Engineer: The target is a thiol-disulfide oxidoreductase from Capnocytophaga: MNNSFLIFDGDCLFCNRIAYHLAKSDKRDSFKFVSSISETGQYFIVKYQLQKFVDKTVIVRVGEVFYIKSKAIFMFLKESNMYPLLRFLIWITPTFIADFVYDIIAKHRKKLIKKECPILPPEIRKKFLN

The starting design is a 63-residue minibinder: QEEEEEEEEREELKKFLKKLLKIMFKLTVKVYGGNKKTAKLLKKAYEKVAEDDFFKEFVKDIV

Computed backbone of the complex, before any changes:
Amino acid sequence: MNNSFLIFDGDCLFCNRIAYHLAKSDKRDSFKFVSSISETGQYFIVKYQLQKFVDKTVIVRVGEVFYIKSKAIFMFLKESNMYPLLRFLIWITPTFIADFVYDIIAKHRKKLIKKECPILPPEIRKKFLN
Amino acid sequence: QEEEEEEEEREELKKFLKKLLKIMFKLTVKVYGGNKKTAKLLKKAYEKVAEDDFFKEFVKDIV
Repeated sequence: MNNSFLIFDGDCLFCNRIAYHLAKSDKRDSFKFVSSISETGQYFIVKYQLQKFVDKTVIVRVGEVFYIKSKAIFMFLKESNMYPLLRFLIWITPTFIADFVYDIIAKHRKKLIKKECPILPPEIRKKFLN
Repeated sequence: QEEEEEEEEREELKKFLKKLLKIMFKLTVKVYGGNKKTAKLLKKAYEKVAEDDFFKEFVKDIV
């Protein structure tokens, strides 16, 4: 699936750090990464009517389907062939429980990380759409 | 000084994430009806994730 992408909240330092880690770790180059504050991000948010989700959850598109919260994380890890133990853990956890935990993390996201993102190497930076 | 602050932030994040894993484990066991075989499998899975090297690398990249 050449058109898989992940949309993250560009105003959130924690979210930016997560996106950096995921882009760095995605050795298969399976995803493009889209900041919500970028031109491409704003275009996608309007086009796919994602306004009510983007400040609450990461959004992952695989094929024609959009995923949020714990399912978005699972689908990213599956398509990128990353973290098989975490992927298995999410798979065996009922979705409403995993989403509850996701929401706790999201609620605390601004408290968790206060440092700005580092400058990205060119090979990782090219994974991010402008 | 800065290294010590970064290590403190990493430990705080690790503690927070491990607490969340424990909550997930407890709630999931209840959903499965408290079955002893299932509880043992879930506990093993949660413990393996908490000790996995990805957990250390994830925290390092985030902080």

How does it sit?

Analyst: All structures and binding effects here are computed, not measured. Three binder helices cover a largely hydrophobic surface. Helix 1 follows the target from I92 to K115, helix 2 lies against target L85, L89 and I92, and helix 3 reaches target I18, H21 and Y83.

Engineer: What does L17F/A45V/Y46F do?

Analyst: The model finds it more likely to bind, so it becomes the working design. Unlike the leucine, F17 settles against target F14 and I105. V45 rests on target F88 and L89, which alanine only grazes. F46 keeps target L89 but loses the hydrogen bond to T93. Fuller hydrophobic packing probably helps, though no replacement is tested alone.

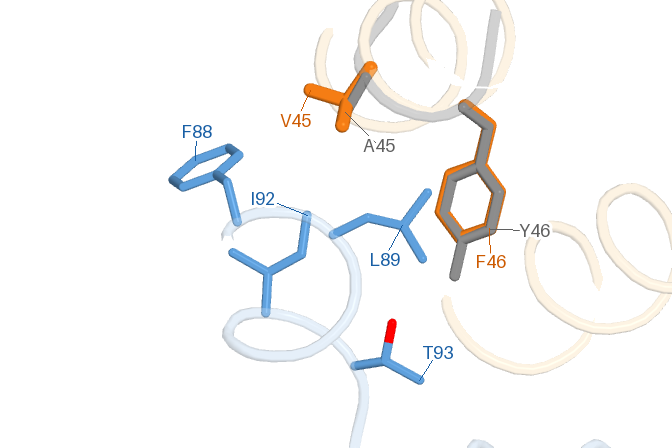
A45V/Y46F beside target F88, L89, I92 and T93, with old side chains gray, new ones orange and target residues blue. Each close-up shows one of several predicted models, with close polar atoms joined by dashes; the discussion ignores those that don't recur across predictions.

Engineer: And L41F/F54E on top of that?

Analyst: Predicted binding is again more likely, and both replacements carry forward. F41 meets target F88, an aromatic pairing where leucine has no steady partner. E54 stays against target Y83 but gives up L86, while binder I62 gains target H21.

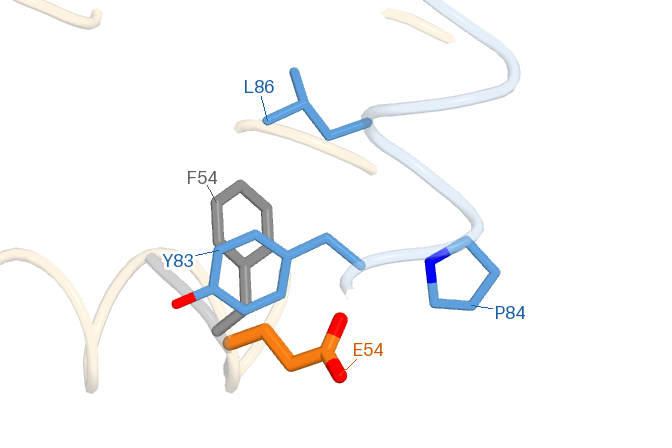
F54E near target Y83, P84 and L86.

Engineer: What about E6L/E9Q/I62V?

Analyst: It is about as likely to bind, by the model, so the working design stands. L6 trades a salt bridge for packing on target K115, and Q9 remains peripheral. The shorter V62 loses target F14 and H21 but holds R17, I18 and I113, suggesting that a smaller branched hydrophobe is tolerated.

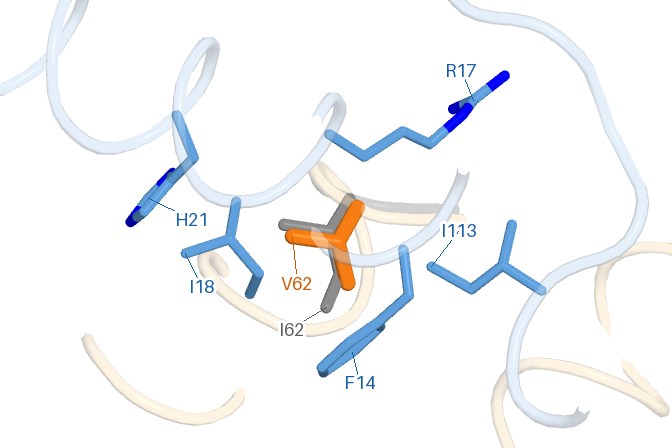
I62V among target F14, R17, I18, H21 and I113.

Engineer: How does L27M/Y32D/E54A fare?

Analyst: The computed chance of binding hardly moves, and nothing is kept. M27 retains target I97 and F100, and A54 retains target Y83. D32 drops the hydrogen bond to target I92's backbone, and binder T28 and V31 leave target P94, so these contacts may be dispensable.

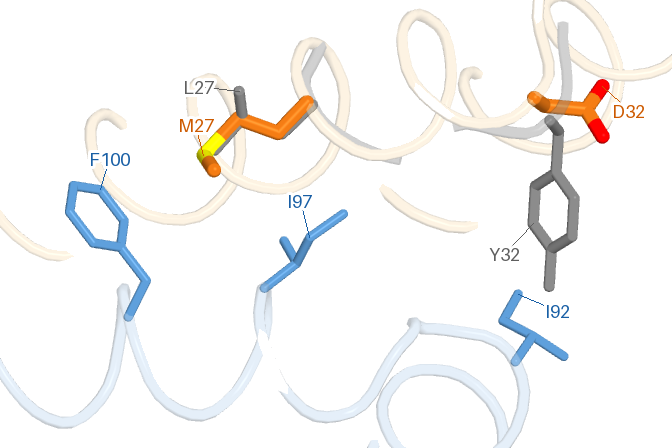
L27M/Y32D beside target I92, I97 and F100.

Engineer: What happens with E6A/F16W/F58H?

Analyst: The model makes binding far less likely. A6 loses the salt bridge to target K115, while W16 keeps phenylalanine's partners. H58 hydrogen-bonds to target H21 and reaches Y83, but leaves I18. Binder L13 and F17 also lose target L112 and F14, respectively. New polar contacts seem poor compensation for that packing.

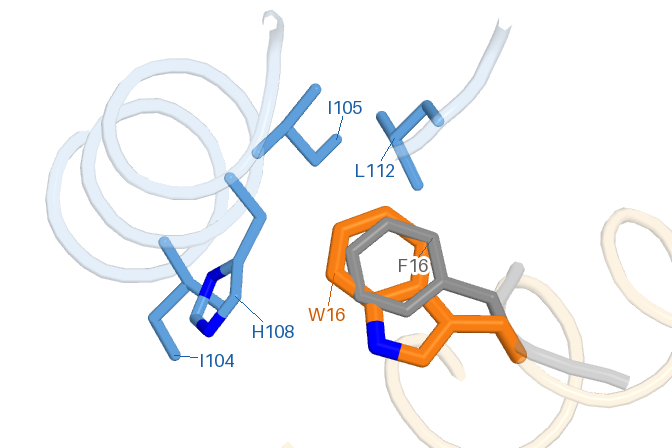
F16W against target I104, I105, H108 and L112.

Engineer: And F16Y/F58Y/I62Q?

Analyst: This is predicted to be far less likely to bind. Y16 keeps target L112 but loses I104, I105 and H108. Y58 preserves target I18 and H21. Q62 exchanges all of isoleucine's packing for a backbone hydrogen bond to target R17. Added polarity probably suits these greasy patches poorly.

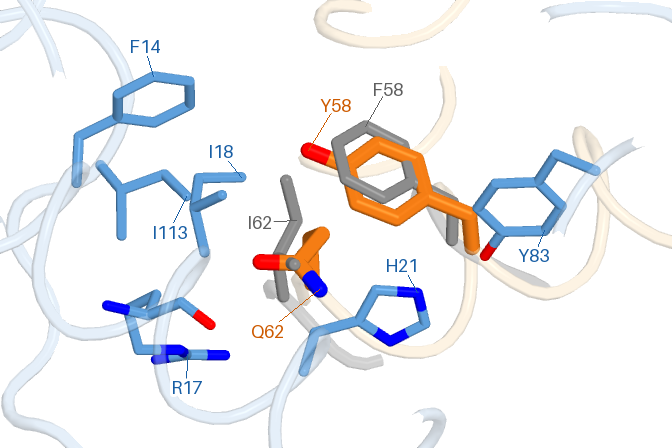
I62Q/F58Y near target F14, R17, I18, H21, Y83 and I113.

Engineer: What comes of L13F/M24E/K48L?

Analyst: Binding becomes less likely, by the model. F13 moves from target L112 to F14, which binder F17 loses. E24 hydrogen-bonds to target T93 but leaves L89, and its charge beside target V101 is plausibly costly to bury. Position 48 still only brushes target L85.

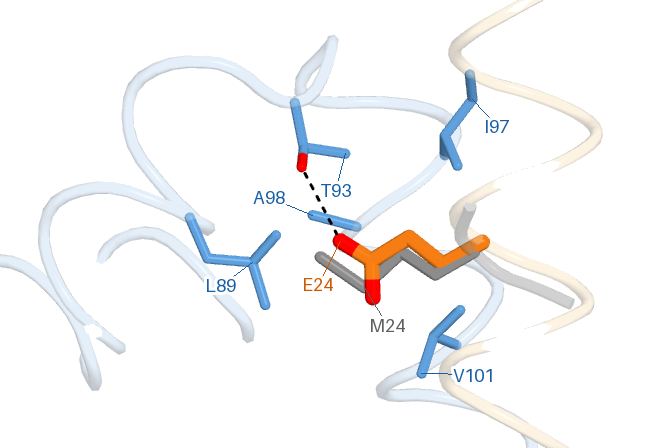
M24E among target L89, T93, I97, A98 and V101.

Engineer: How about L21G/V45A?

Analyst: The model rates it less likely to bind. A45 loses target F88 and I92 and merely skims L89, consistent with valine filling useful space. G21 loses only a faint contact with target L89, but glycine can destabilize a helix, so either replacement could be responsible.

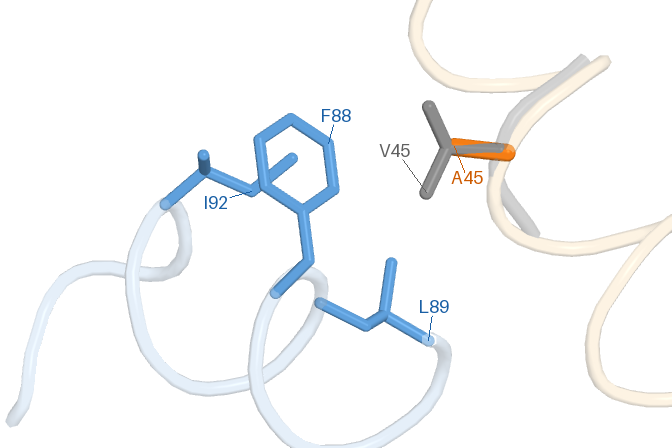
V45A beside target F88, L89 and I92.

Engineer: And V49I/I62E?

Analyst: Predicted binding is far less likely. The binder cannot be placed reliably, so its new contacts are unknown. In the working design, V49 touches target L85 and L89, and I62's partners include target I18 and I113. A charge among the latter is a plausible problem.

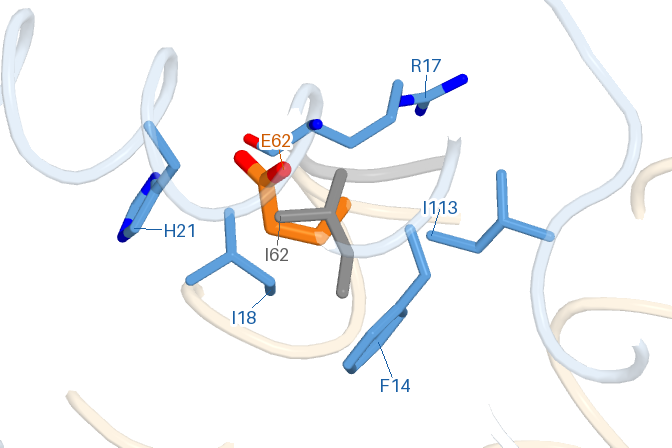
I62E with target F14, R17, I18, H21 and I113.

Engineer: What does Y32W/E54M/F58S give?

Analyst: A design far less likely to bind, by the model. W32 and M54 keep the existing contacts. S58 hydrogen-bonds to target H21 and Y83 but loses I18, and binder I62 slips off target R17 and I113. As with histidine, hydrogen bonds apparently cannot replace the phenyl ring.

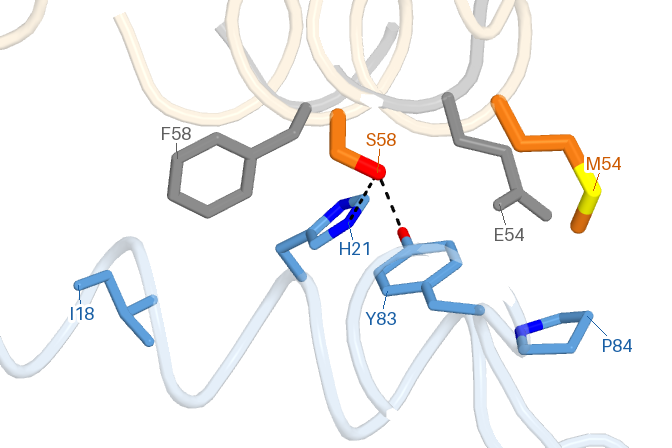
F58S/E54M near target I18, H21, Y83 and P84.

Engineer: What about E2P/E6L/E51N?

Analyst: It is more likely to bind in the prediction and becomes the working design. The contacts don't explain why: positions 2 and 51 have no steady partners before or after, and L6 forfeits the salt bridge to target K115. Each replacement removes a negative charge, which might matter.

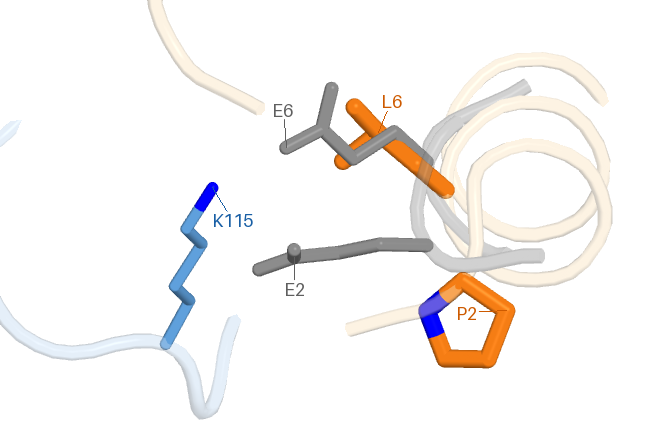
E6L/E2P with target K115.

Engineer: From there, F17H/F41N/K48L?

Analyst: The modelled likelihood of binding falls steeply. H17 loses target F14 and only grazes I105, N41 lets go of target F88, and L48 stays marginal. Binder V31 also loses target I97. This suggests that one or both phenylalanines matter.

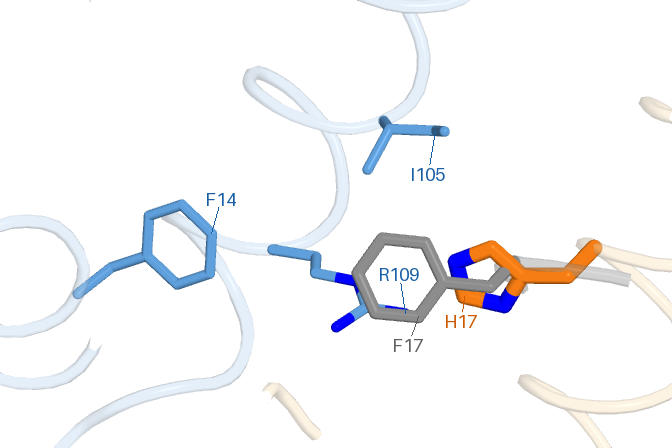
F17H near target F14, I105 and R109.

Engineer: How does F46L/V49F/V63L do?

Analyst: By the model, it is far less likely to bind. L46 still meets target L89, F49 keeps target L85, L86 and L89, and L63 adds packing on target I113. Binder L13 loses target L112, but the contacts explain little. Crowding at position 49 is one possibility.

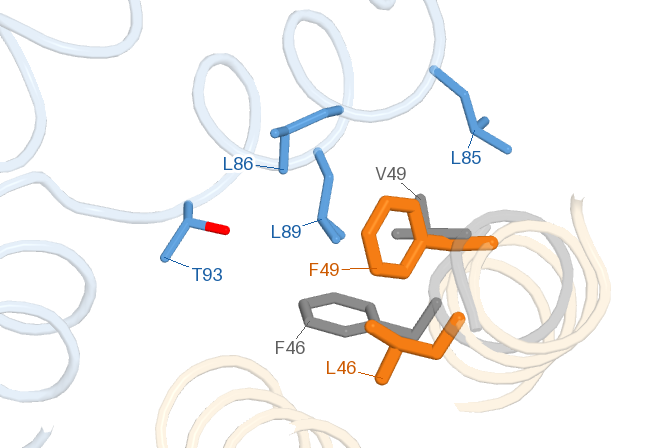
V49F/F46L beside target L85, L86, L89 and T93.

Engineer: And F41L/K48E/E54F?

Analyst: This round leaves predicted binding less likely. L41 loses target F88, and binder I62 loses target H21, although F54 regains target L86. E48 hardly engages. The result agrees with the earlier gain from L41F/F54E, without separating the pair.

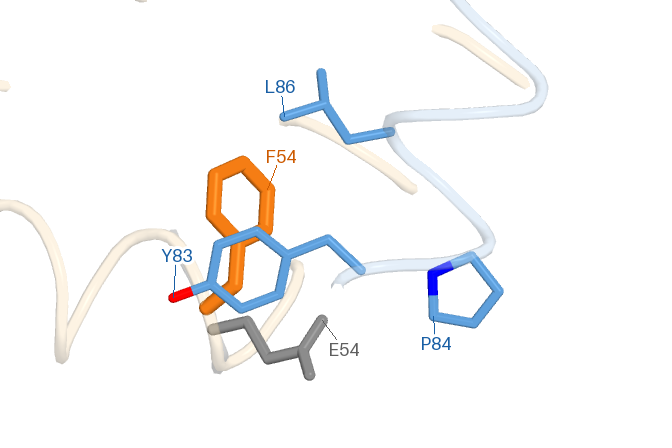
E54F near target Y83, P84 and L86.

Engineer: What follows from E9D/L13E?

Analyst: The model considers binding far less likely. D9 gains a salt bridge to target K114, but E13 puts a carboxylate against target L112, probably a poor substitute for leucine. Farther away, binder F58 loses target I18, and binder I62 loses target R17 and H21.

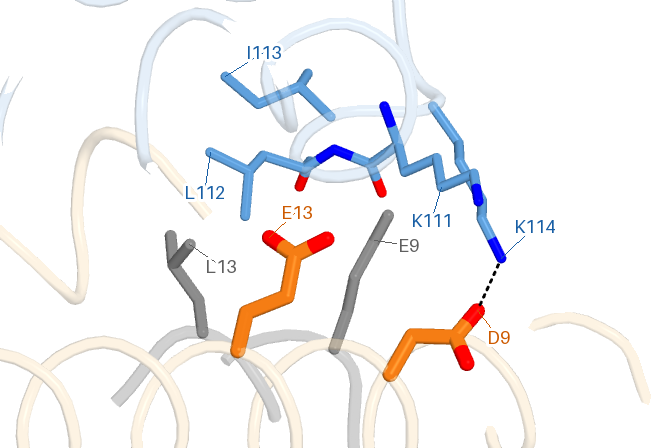
L13E/E9D beside target K111, L112, I113 and K114.

Engineer: How about L20M/F46Y?

Analyst: Binding is predicted to be about equally likely, so the working design stays. M20 covers target V101, I104 and I105 just as leucine does. Y46 restores the hydrogen bond to target T93, which appears optional.

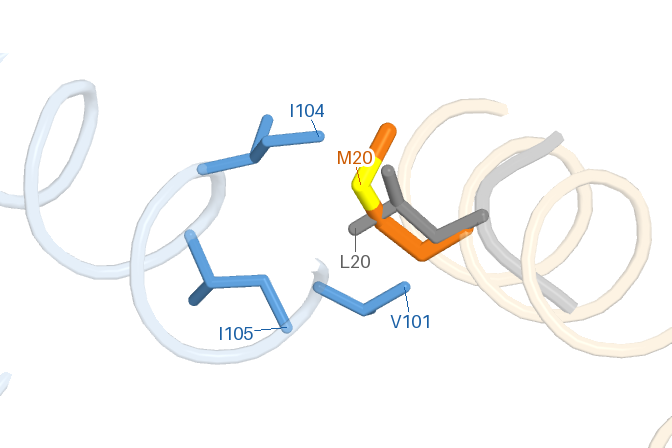
L20M against target V101, I104 and I105.

Engineer: What does E54F/I62Y/V63A do?

Analyst: It makes binding far less likely, by the model. Y62 keeps target R17 and I113 but loses I18 and H21, while A63 remains peripheral. F54 reaches target H21 and L86, binder D61 loses target H21, and binder F17 loses target I105. The larger rings may disturb how helix 3 sits.

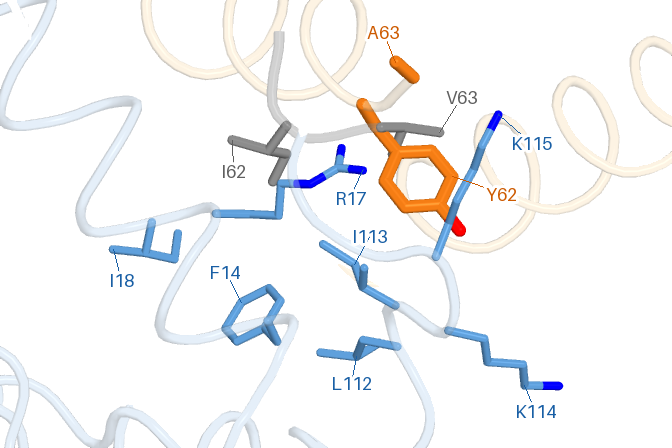
I62Y/V63A near target F14, R17, I18, I113 and K115.

Engineer: And Q1Y/V31W/V63E?

Analyst: The computed chance of binding drops sharply. Y1 gains target K115, and E63 makes a backbone hydrogen bond to target R17. W31 keeps target P94 but swaps I97 for F96, and binder T28 loses target P94. Tryptophan may be too bulky here, though the other replacements could contribute.

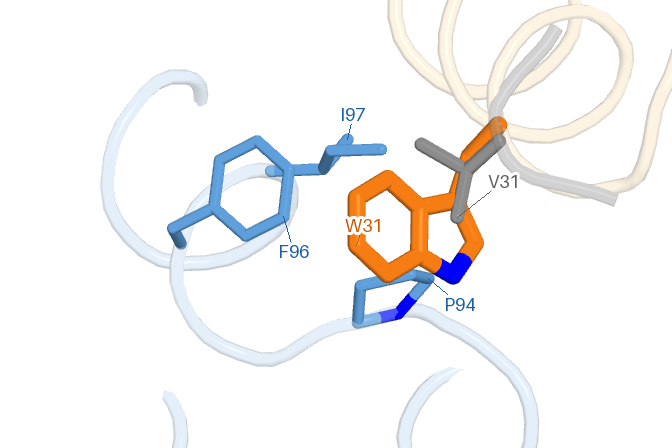
V31W beside target P94, F96 and I97.

Engineer: Which design comes out best?

Analyst: The one carrying E2P/E6L/L17F/L41F/A45V/Y46F/E51N/F54E, which the model places confidently and finds far more likely to bind than the start: QPEEELEEEREELKKFFKKLLKIMFKLTVKVYGGNKKTAKFLKKVFEKVANDDEFKEFVKDIV

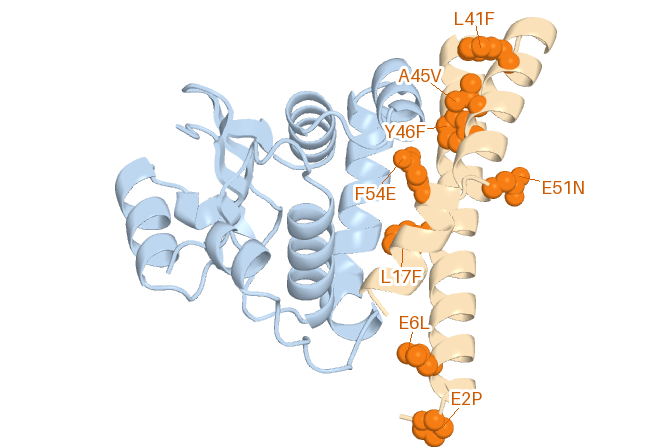
The final complex, with the target pale blue, the binder pale orange and side chains that differ from the start as orange spheres.

Engineer: What does this target want from a binder?

Analyst: The predictions favor closely fitted hydrophobic packing, though grouped replacements leave individual roles inferred. On helix 1, that means L13 against target L112, F16 and F17 around target I105, and leucine or methionine at 20, 24 and 27. On helix 2, they favor F41 and V45 against target F88, an aromatic at 46 and a compact V49. On helix 3, they favor F58 and a branched hydrophobe at 62 over target I18, with D61 beside target H21 and K24.

Designs tend to fare worse with polar or charged side chains at binder positions 13, 17, 24, 58 or 62, or extra bulk at 16, 31, 49 or 62. Added hydrogen bonds and salt bridges do not appear to repay lost packing.